Student: Here is the target, a DUF6894 domain-containing protein from Alphaproteobacteria: MPRYFFTVQGDPEPDREGNEIPDLALAKCEAVKMAGHLICDAASTFWDTQQFTMSVTNEAGLTLFTLEFLGLEAPSIMNWPGSTR

The starting binder is this nanobody: QVQLVESGGGLVQTGGSLRLSCAASGRTKYVYAVGWFRQAPGKEREFVSSIDLYDNETFYANSVKGRFTISRDNAKNTVYLQMNSLKAEDTAVYYCAADKISYTSGSNEDYYRYWGQGTQVTVSS

Folding the sequences together gives this model.
């Protein structure tokens, strides 16, 4: 069964153990669920970096796909209280 | 990475109830599948129940459906197994297991990366 490794940008500990998942479609589904939960758990601090990046690799180290979530503020609010700029 | 500690086992009479706890520590932000397994003396370890922490979907072995309930503490790293209407056949060491993907929240123990040391449940008549 193929093994997949899930690495979050900014996490100092890479995924060294991986998970056996039957196919790529299921691996992509699990990656989306994992990313959604991690972003939700960090919702109060997400805007510090305005991005979340997860890369998924196989046992050979080949990158299979990457997930990116970006937060972008409109220029019109740059000077408002709570703006990240 | 993740440590699991079971508690709540003990001796109980047939028809009684126990609640097991599985407390997780360490790198728990990546734990989203938790399962309970049990092993009676001289038998292979078998699936009891699991929970997908992404959406709180629960699964049960047929032998425990309607009697056991798996649940989680909302803000804590703790999963519970409420065991009601206990039978002699429920006597076993109960293990908590965990992993980071919800696909493994089914009955296959080979997909759970982290395991606790187990807690003894004994059901006497």
């Amino acid at each position: 069964m193929p093994r997949y490794f899930f690495t979050v940008q900014g996490d100092p500990e890479p995924d060294r153990e991986g998970n056996e998942i039957p196919d790529l479609a299921l691996a992509k589904c699990e990656a989306v669920k994992m990313a959604g939960h991690l972003i939700c758990d960090a919702a109060s601090t997400f805007w510090d970096t305005q991005q979340f990046t997860m890369s998924v690799t196989n046992e050979a180290g080949l990158t299979l796909f990457t997930l990116e979530f970006l937060g972008l503020e409109a220029p019109s609010i740059m000077n408002w209280p709570g703006s990240t700029r | 990475q993740v440590q699991l500690v079971e508690s709540g086992g003990g001796l109980v009479q047939t028809g009684g109830s126990l609640r097991l706890s599985c407390a997780a520590s360490g790198r728990t932000k990546y734990v989203y599948a938790v399962g309970w397994f049990r092993q009676a003396p001289g038998k292979e370890r078998e699936f009891v129940s699991s929970i997908d922490l992404y959406d709180n979907e629960t699964f049960y072995a047929n032998s425990v459906k309607g009697r056991f309930t798996i649940s989680r503490d909302n803000a804590k790293n703790t999963v519970y197994l409420q065991m009601n209407s206990l039978k002699a056949e429920d006597t076993a060491v109960y293990y908590c297991a965990a992993d980071k993907i919800s696909y493994t929240s089914g009955s296959n123990e080979d997909y759970y990366r982290y395991w606790g040391q187990g807690t003894q449940v004994t059901v006497s008549s």

Where do they meet?

Tutor: The site spans the target's helical residues L26, E30, K33, M34, H37 and L38, strand residues F6 and V8, and an acid-rich loop from D11 to P22. The binder's CDR1 reaches target D11 and E13, its CDR2 lies against the helix, and its CDR3 meets both loop and helix. Numbering is sequential along each chain, with no antibody scheme. All structures and binding effects here are computed, and none is measured in a laboratory.

Student: What do I101L and R113L do together in CDR3?

Tutor: They are predicted to strengthen binding, and this mutant becomes the parent sequence. L101 keeps isoleucine's contacts with target N19 and E30 and also reaches I21. L113 gives up arginine's salt bridge to target E17 and hydrogen bond to the G18 backbone, but also removes a positive charge near target R3. Better packing or less repulsion could be responsible.

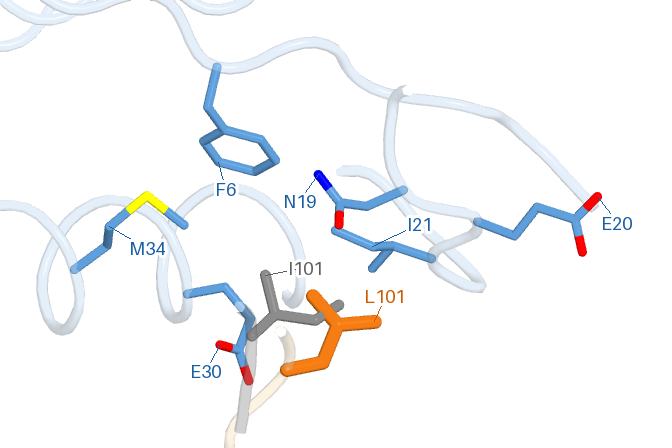
I101L is shown near target N19, I21 and E30, with the old side chain gray, the new one orange and target residues blue. Throughout, dashed lines are the polar contacts of just the one model drawn; the text counts only contacts that most of the models share.

Student: What about L101Y with Y103A?

Tutor: Predicted affinity is far lower, and the model cannot place the binder reliably. In the parent sequence, both residues lie against target I21 and E30, and Y103 also covers P22 and L26. Tyrosine may crowd position 101, or alanine may leave that patch bare.

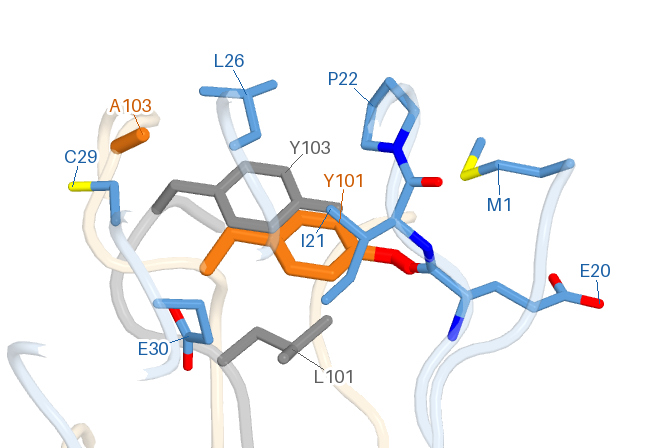
L101Y and Y103A are shown with target I21, P22, L26 and E30.

Student: And Y103D with Y114P?

Tutor: That pair is predicted to weaken binding. D103 forms a salt bridge with target K33, but loses the ring's packing and brings a negative charge close to E30. At the end of CDR3, P114 only grazes target E17, to which tyrosine donates a hydrogen bond. Either loss could outweigh the new bridge.

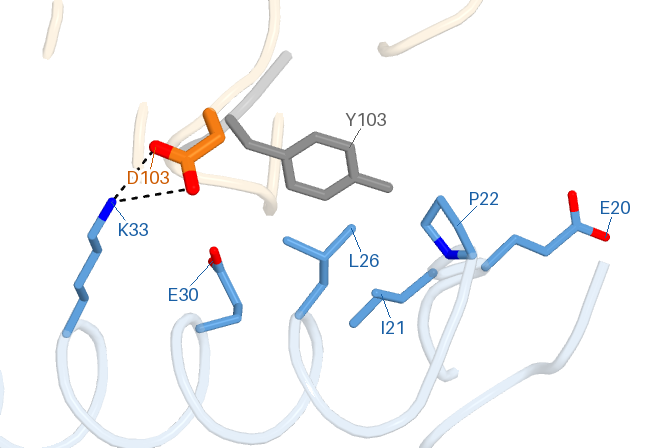
Y103D is shown with target P22, L26, E30 and K33.

Student: How does V31L in CDR1 fare?

Tutor: Predicted affinity is higher, so L31 joins the parent sequence. Neither valine nor leucine touches the target consistently, but binder R27 gains a hydrogen bond to the backbone of target F6. The larger side chain may adjust how CDR1 sits.

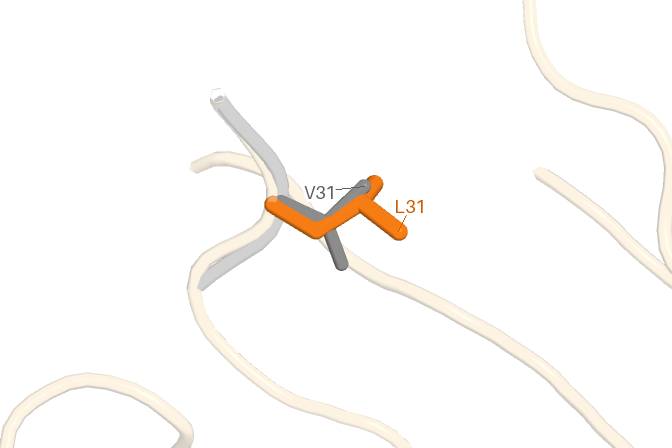
V31L is shown, with no target residue close enough to draw.

Student: What happens with Y54L in CDR2?

Tutor: It is predicted to weaken binding sharply. Tyrosine lies across target K33, M34 and H37, whereas leucine retains only H37. Several CDR3 hydrogen bonds go too, including binder S102's to target K33. A broad ring may help seat the neighbouring loop as well as cover the helix.

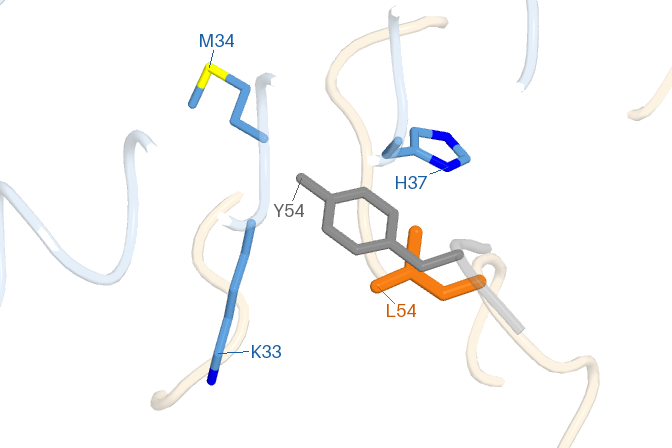
Y54L is shown beside target K33, M34 and H37.

Student: Suppose Y30P is combined with Y54H?

Tutor: Predicted affinity falls steeply, with no dependable binding arrangement. Binder Y30 normally rests against target V8, M34 and L38 and hydrogen-bonds to D11. Proline has neither that reach nor a hydroxyl, and histidine puts a smaller, more polar ring at 54. Their effects cannot be separated here.

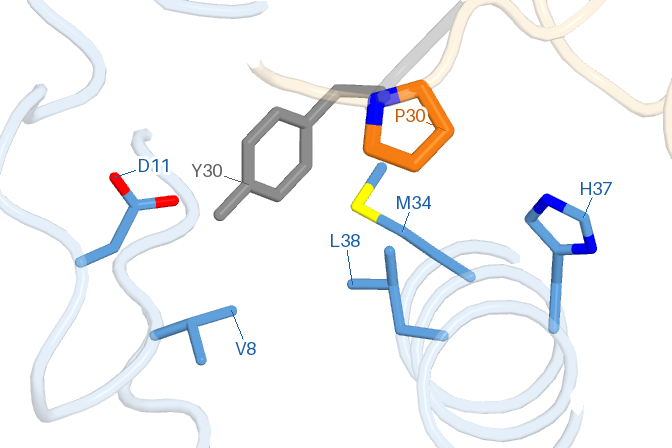
Y30P, laid onto the parent sequence's pose, is shown with target V8, D11, M34 and L38.

Student: What about G26P and K29L, both in CDR1?

Tutor: These are predicted to weaken binding greatly, and the binder's position becomes uncertain. Binder G26 only brushes target E13, but proline restricts the backbone far more than glycine. Binder K29 lies against target L38 and pairs with D11, a salt bridge leucine cannot make. Loop shape or charge could be the cause.

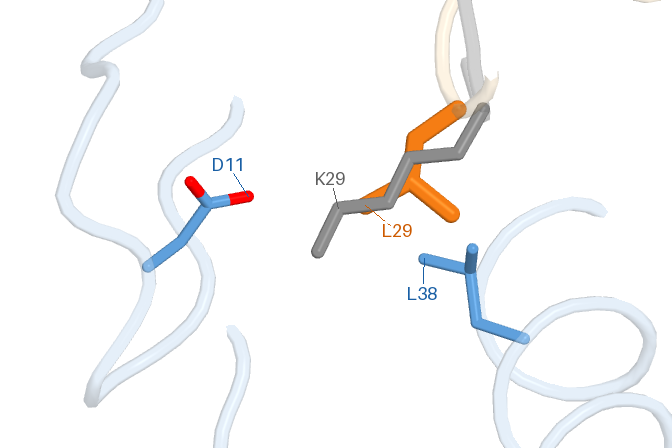
K29L, laid onto the parent sequence's pose, is shown with target D11 and L38.

Student: And Y103F with S105D in CDR3?

Tutor: Predicted affinity is essentially unchanged, and the parent sequence stays. F103 loses tyrosine's hold on target E20, I21, P22 and E30, while position 105 makes no lasting contact either way. Binder D99 gains a hydrogen bond to target N19, and K100 a salt bridge to D15, which may compensate.

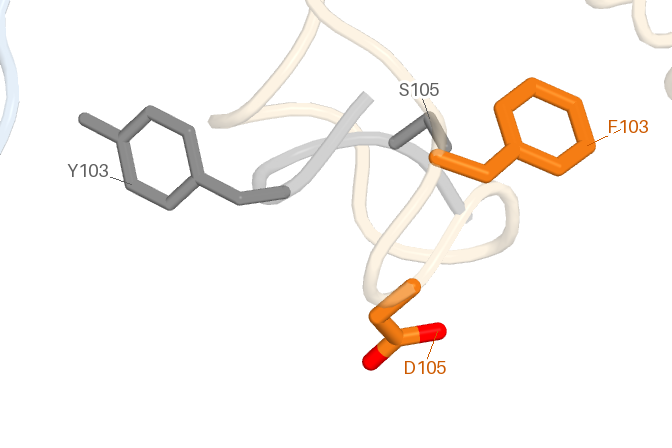
Y103F and S105D are shown with the earlier binder laid onto the new pose and no target residue close enough to draw.

Student: What does Y54M do?

Tutor: It gives a much lower predicted affinity. Like leucine, methionine keeps target H37 but loses K33 and M34. Binder Y32 picks up M34, while CDR3 again sheds hydrogen bonds. A flexible hydrophobic chain seems a poor substitute for the flat ring.

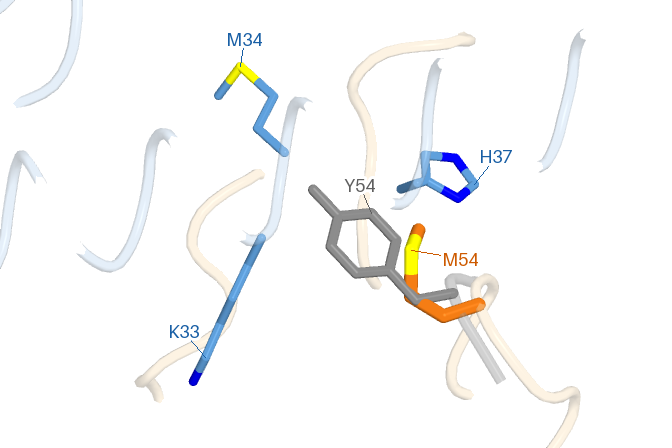
Y54M is shown next to target K33, M34 and H37.

Student: And Y54G?

Tutor: Glycine is predicted to weaken binding severely. Without a side chain, the position hardly meets target H37 and leaves K33 and M34 altogether, which fits a need for surface coverage here.

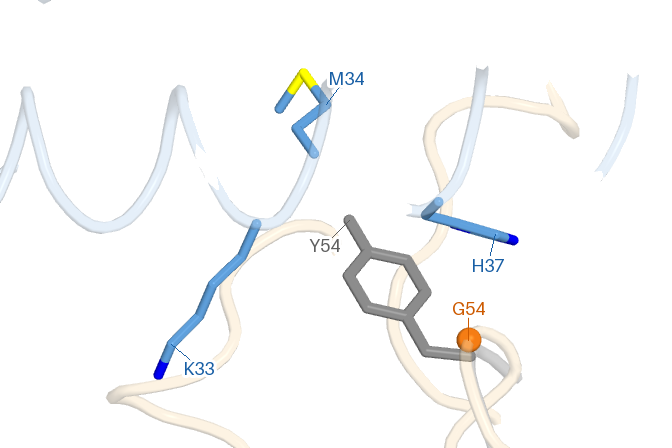
Y54G is shown facing target K33, M34 and H37.

Student: How do G106L and L113D in CDR3 compare with the parent sequence?

Tutor: They are predicted to strengthen binding, and both are carried forward. Neither position holds a stable target contact before or after. Some interactions even disappear, including binder Y54's with target M34 and S102's with K33, so the contacts do not explain the gain.

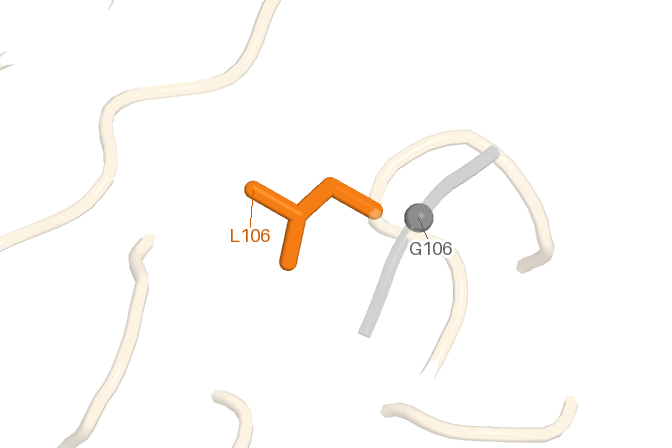
G106L is shown, with no target residue within drawing range.

Student: What about Y54S with S102W?

Tutor: Predicted affinity is far lower. S54 loses target K33 and scarcely reaches H37. In CDR3, W102 now lies against H37 and keeps its backbone hydrogen bond to target E30, but lacks serine's side-chain bond. Supplying a ring from another loop apparently does not replace the tyrosine, though tryptophan may carry its own cost.

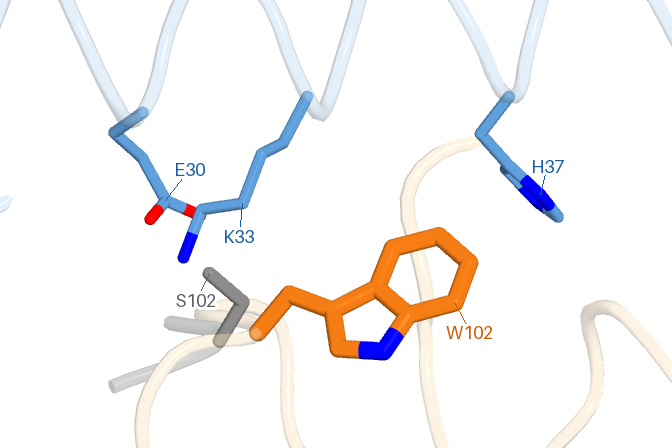
S102W is shown with target E30, K33 and H37.

Student: And Y30R with L101Y?

Tutor: The pair is predicted to weaken binding drastically, leaving no trustworthy model of the complex. Arginine could in principle pair with target D11, but would bring charge to the nonpolar V8, M34 and L38. Tyrosine may be too bulky for leucine's place among target N19, I21 and E30, though neither mutant containing it isolates that effect.

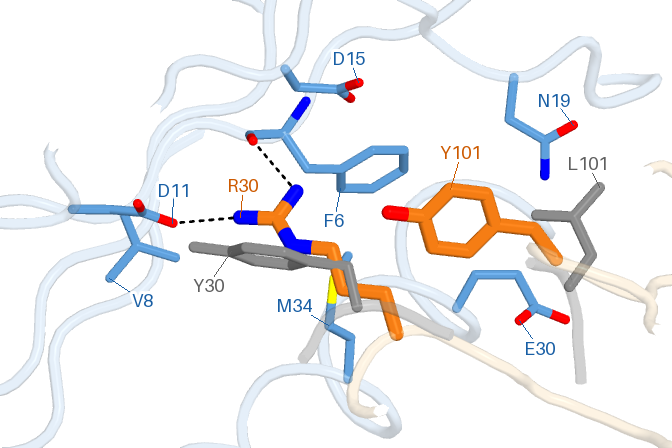
Y30R and L101Y are shown with target V8, D11, N19, E30 and M34.

Student: What is the effect of Y54F?

Tutor: Predicted affinity is lower, though the drop is smaller than for leucine, methionine or glycine in the earlier parent sequence. Phenylalanine keeps target H37 but loses K33, and binder K100 loses its hydrogen bond to target N19. Both ring and hydroxyl seem to matter, although tyrosine shows no hydrogen bond of its own to the target.

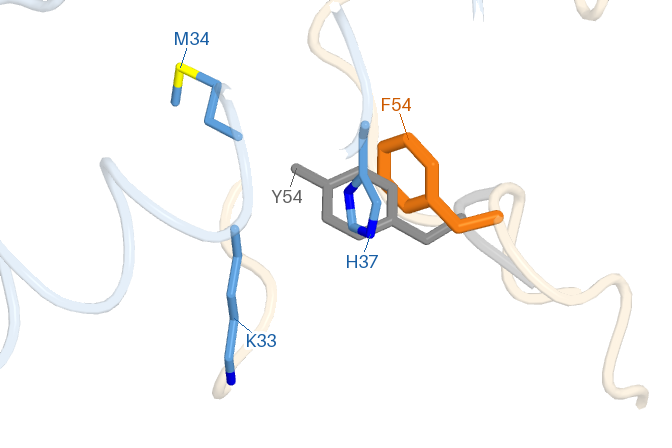
Y54F is shown alongside target K33, M34 and H37.

Student: Suppose Y54L is paired with K100R?

Tutor: That mutant has a much lower predicted affinity. L54 again holds only target H37. In CDR3, R100 preserves lysine's salt bridge to target E17 and hydrogen bonds to G18 and N19, but comes near the positive R3. Since Y54L alone is already costly, this says little about arginine.

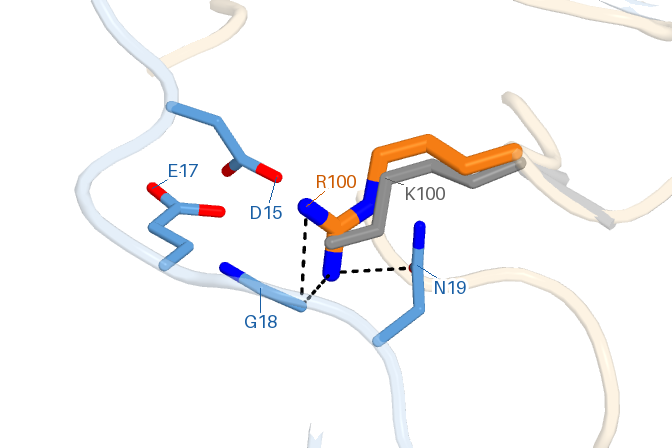
K100R is shown with target D15, E17, G18 and N19.

Student: What about R27F in CDR1?

Tutor: It is predicted to weaken binding substantially. Arginine bridges to target D15 and hydrogen-bonds to the backbones of F6 and E13. Phenylalanine still lies against P14 and D15 but makes none of those polar links, and binder Q1 loses contacts with the same loop. This acidic stretch appears to need charge and hydrogen-bond donors as well as bulk.

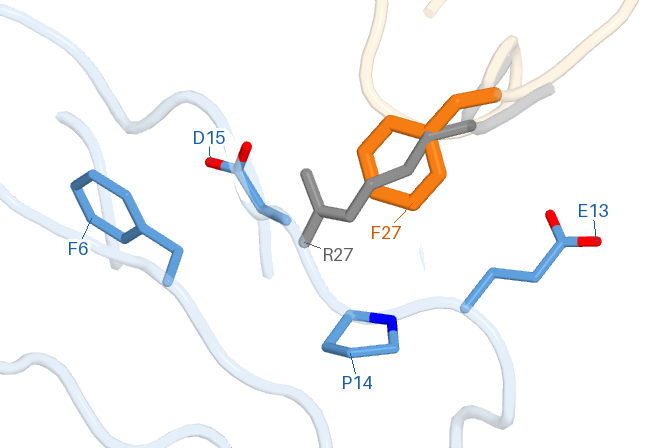
R27F is shown with target F6, E13, P14 and D15.

Student: How do Y30W, L101I and S102A fare together?

Tutor: Predicted affinity drops a long way. W30 keeps the hydrogen bond to target D11 and adds packing on the target's F6 and M54, but binder K29 loses both D11 and L38. I101 touches the same residues as leucine, while A102 loses the side-chain bond to target E30. Displacing K29 or removing the hydroxyl may cost more than the extra packing provides.

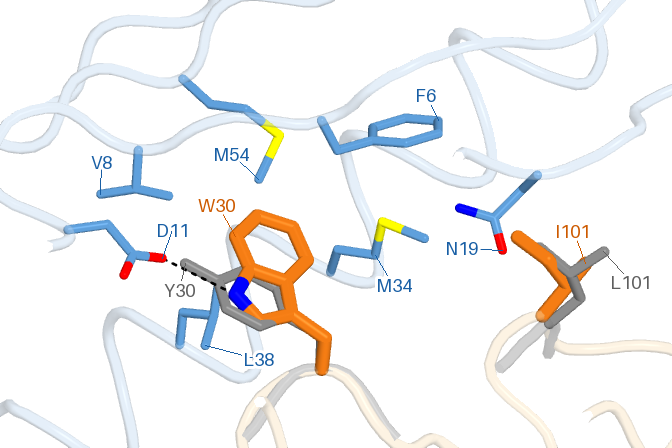
Y30W and L101I are shown with target F6, V8, D11, N19, L38 and M54.

Student: And Y103F with N108D and Y111D, all in CDR3?

Tutor: This combination is predicted to strengthen binding and becomes the parent sequence. F103 keeps tyrosine's packing on target I21, P22 and L26 and extends it to E30. Positions 108 and 111 have no persistent target contact before or after. The ring seems sufficient at 103, but Y103F also appears in a mutant with unchanged predicted affinity, so it cannot take the credit alone.

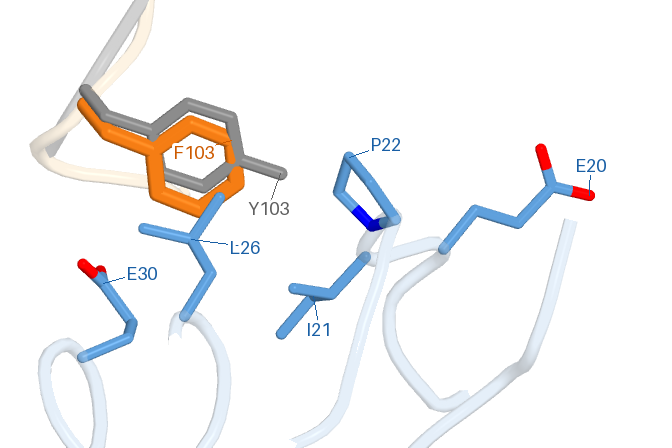
Y103F is shown with target I21, P22, L26 and E30.

Student: Which design is best overall?

Tutor: That mutant, with far higher predicted affinity than the start and a confidently modelled interface. It carries V31L, I101L, Y103F, G106L, N108D, Y111D and R113D: QVQLVESGGGLVQTGGSLRLSCAASGRTKYLYAVGWFRQAPGKEREFVSSIDLYDNETFYANSVKGRFTISRDNAKNTVYLQMNSLKAEDTAVYYCAADKLSFTSLSDEDDYDYWGQGTQVTVSS

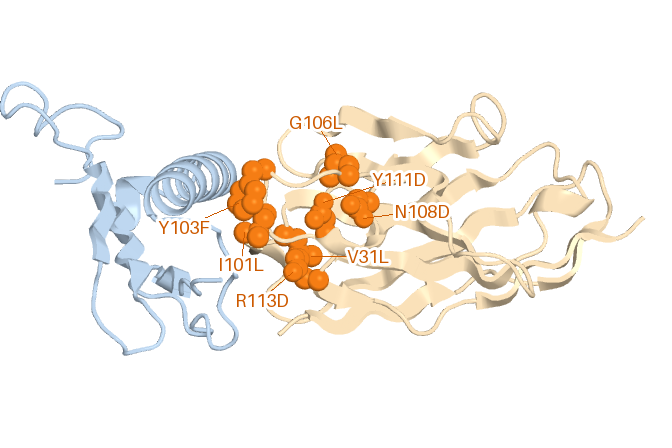
The final complex is shown with the target pale blue, the binder pale orange and side chains that differ from the start as orange spheres.

Student: So what does this target want from a binder?

Tutor: Along the target's acidic loop, the predictions favor positive side chains and hydrogen-bond donors: binder R27 at D15, K29 at D11 and K100 at E17, supported by Q1 and Y114. They favor tyrosine at binder position 30, over target V8, M34 and L38, and at 54, against K33 and H37. In CDR3 they favor leucine at 101, serine at 102 bonding to target E30, and an aromatic ring at 103 over I21, P22 and L26. Away from direct contact, they favor L31 and, in combination, L106 and aspartates at 108, 111 and 113.

The clearest things to avoid are replacing Y54 and trading R27's charge for a hydrophobic ring, since single mutations show those predicted costs. With less certainty, the predictions also disfavor proline in CDR1, replacing Y30, a bulky ring at 101, and a small or acidic residue at 103.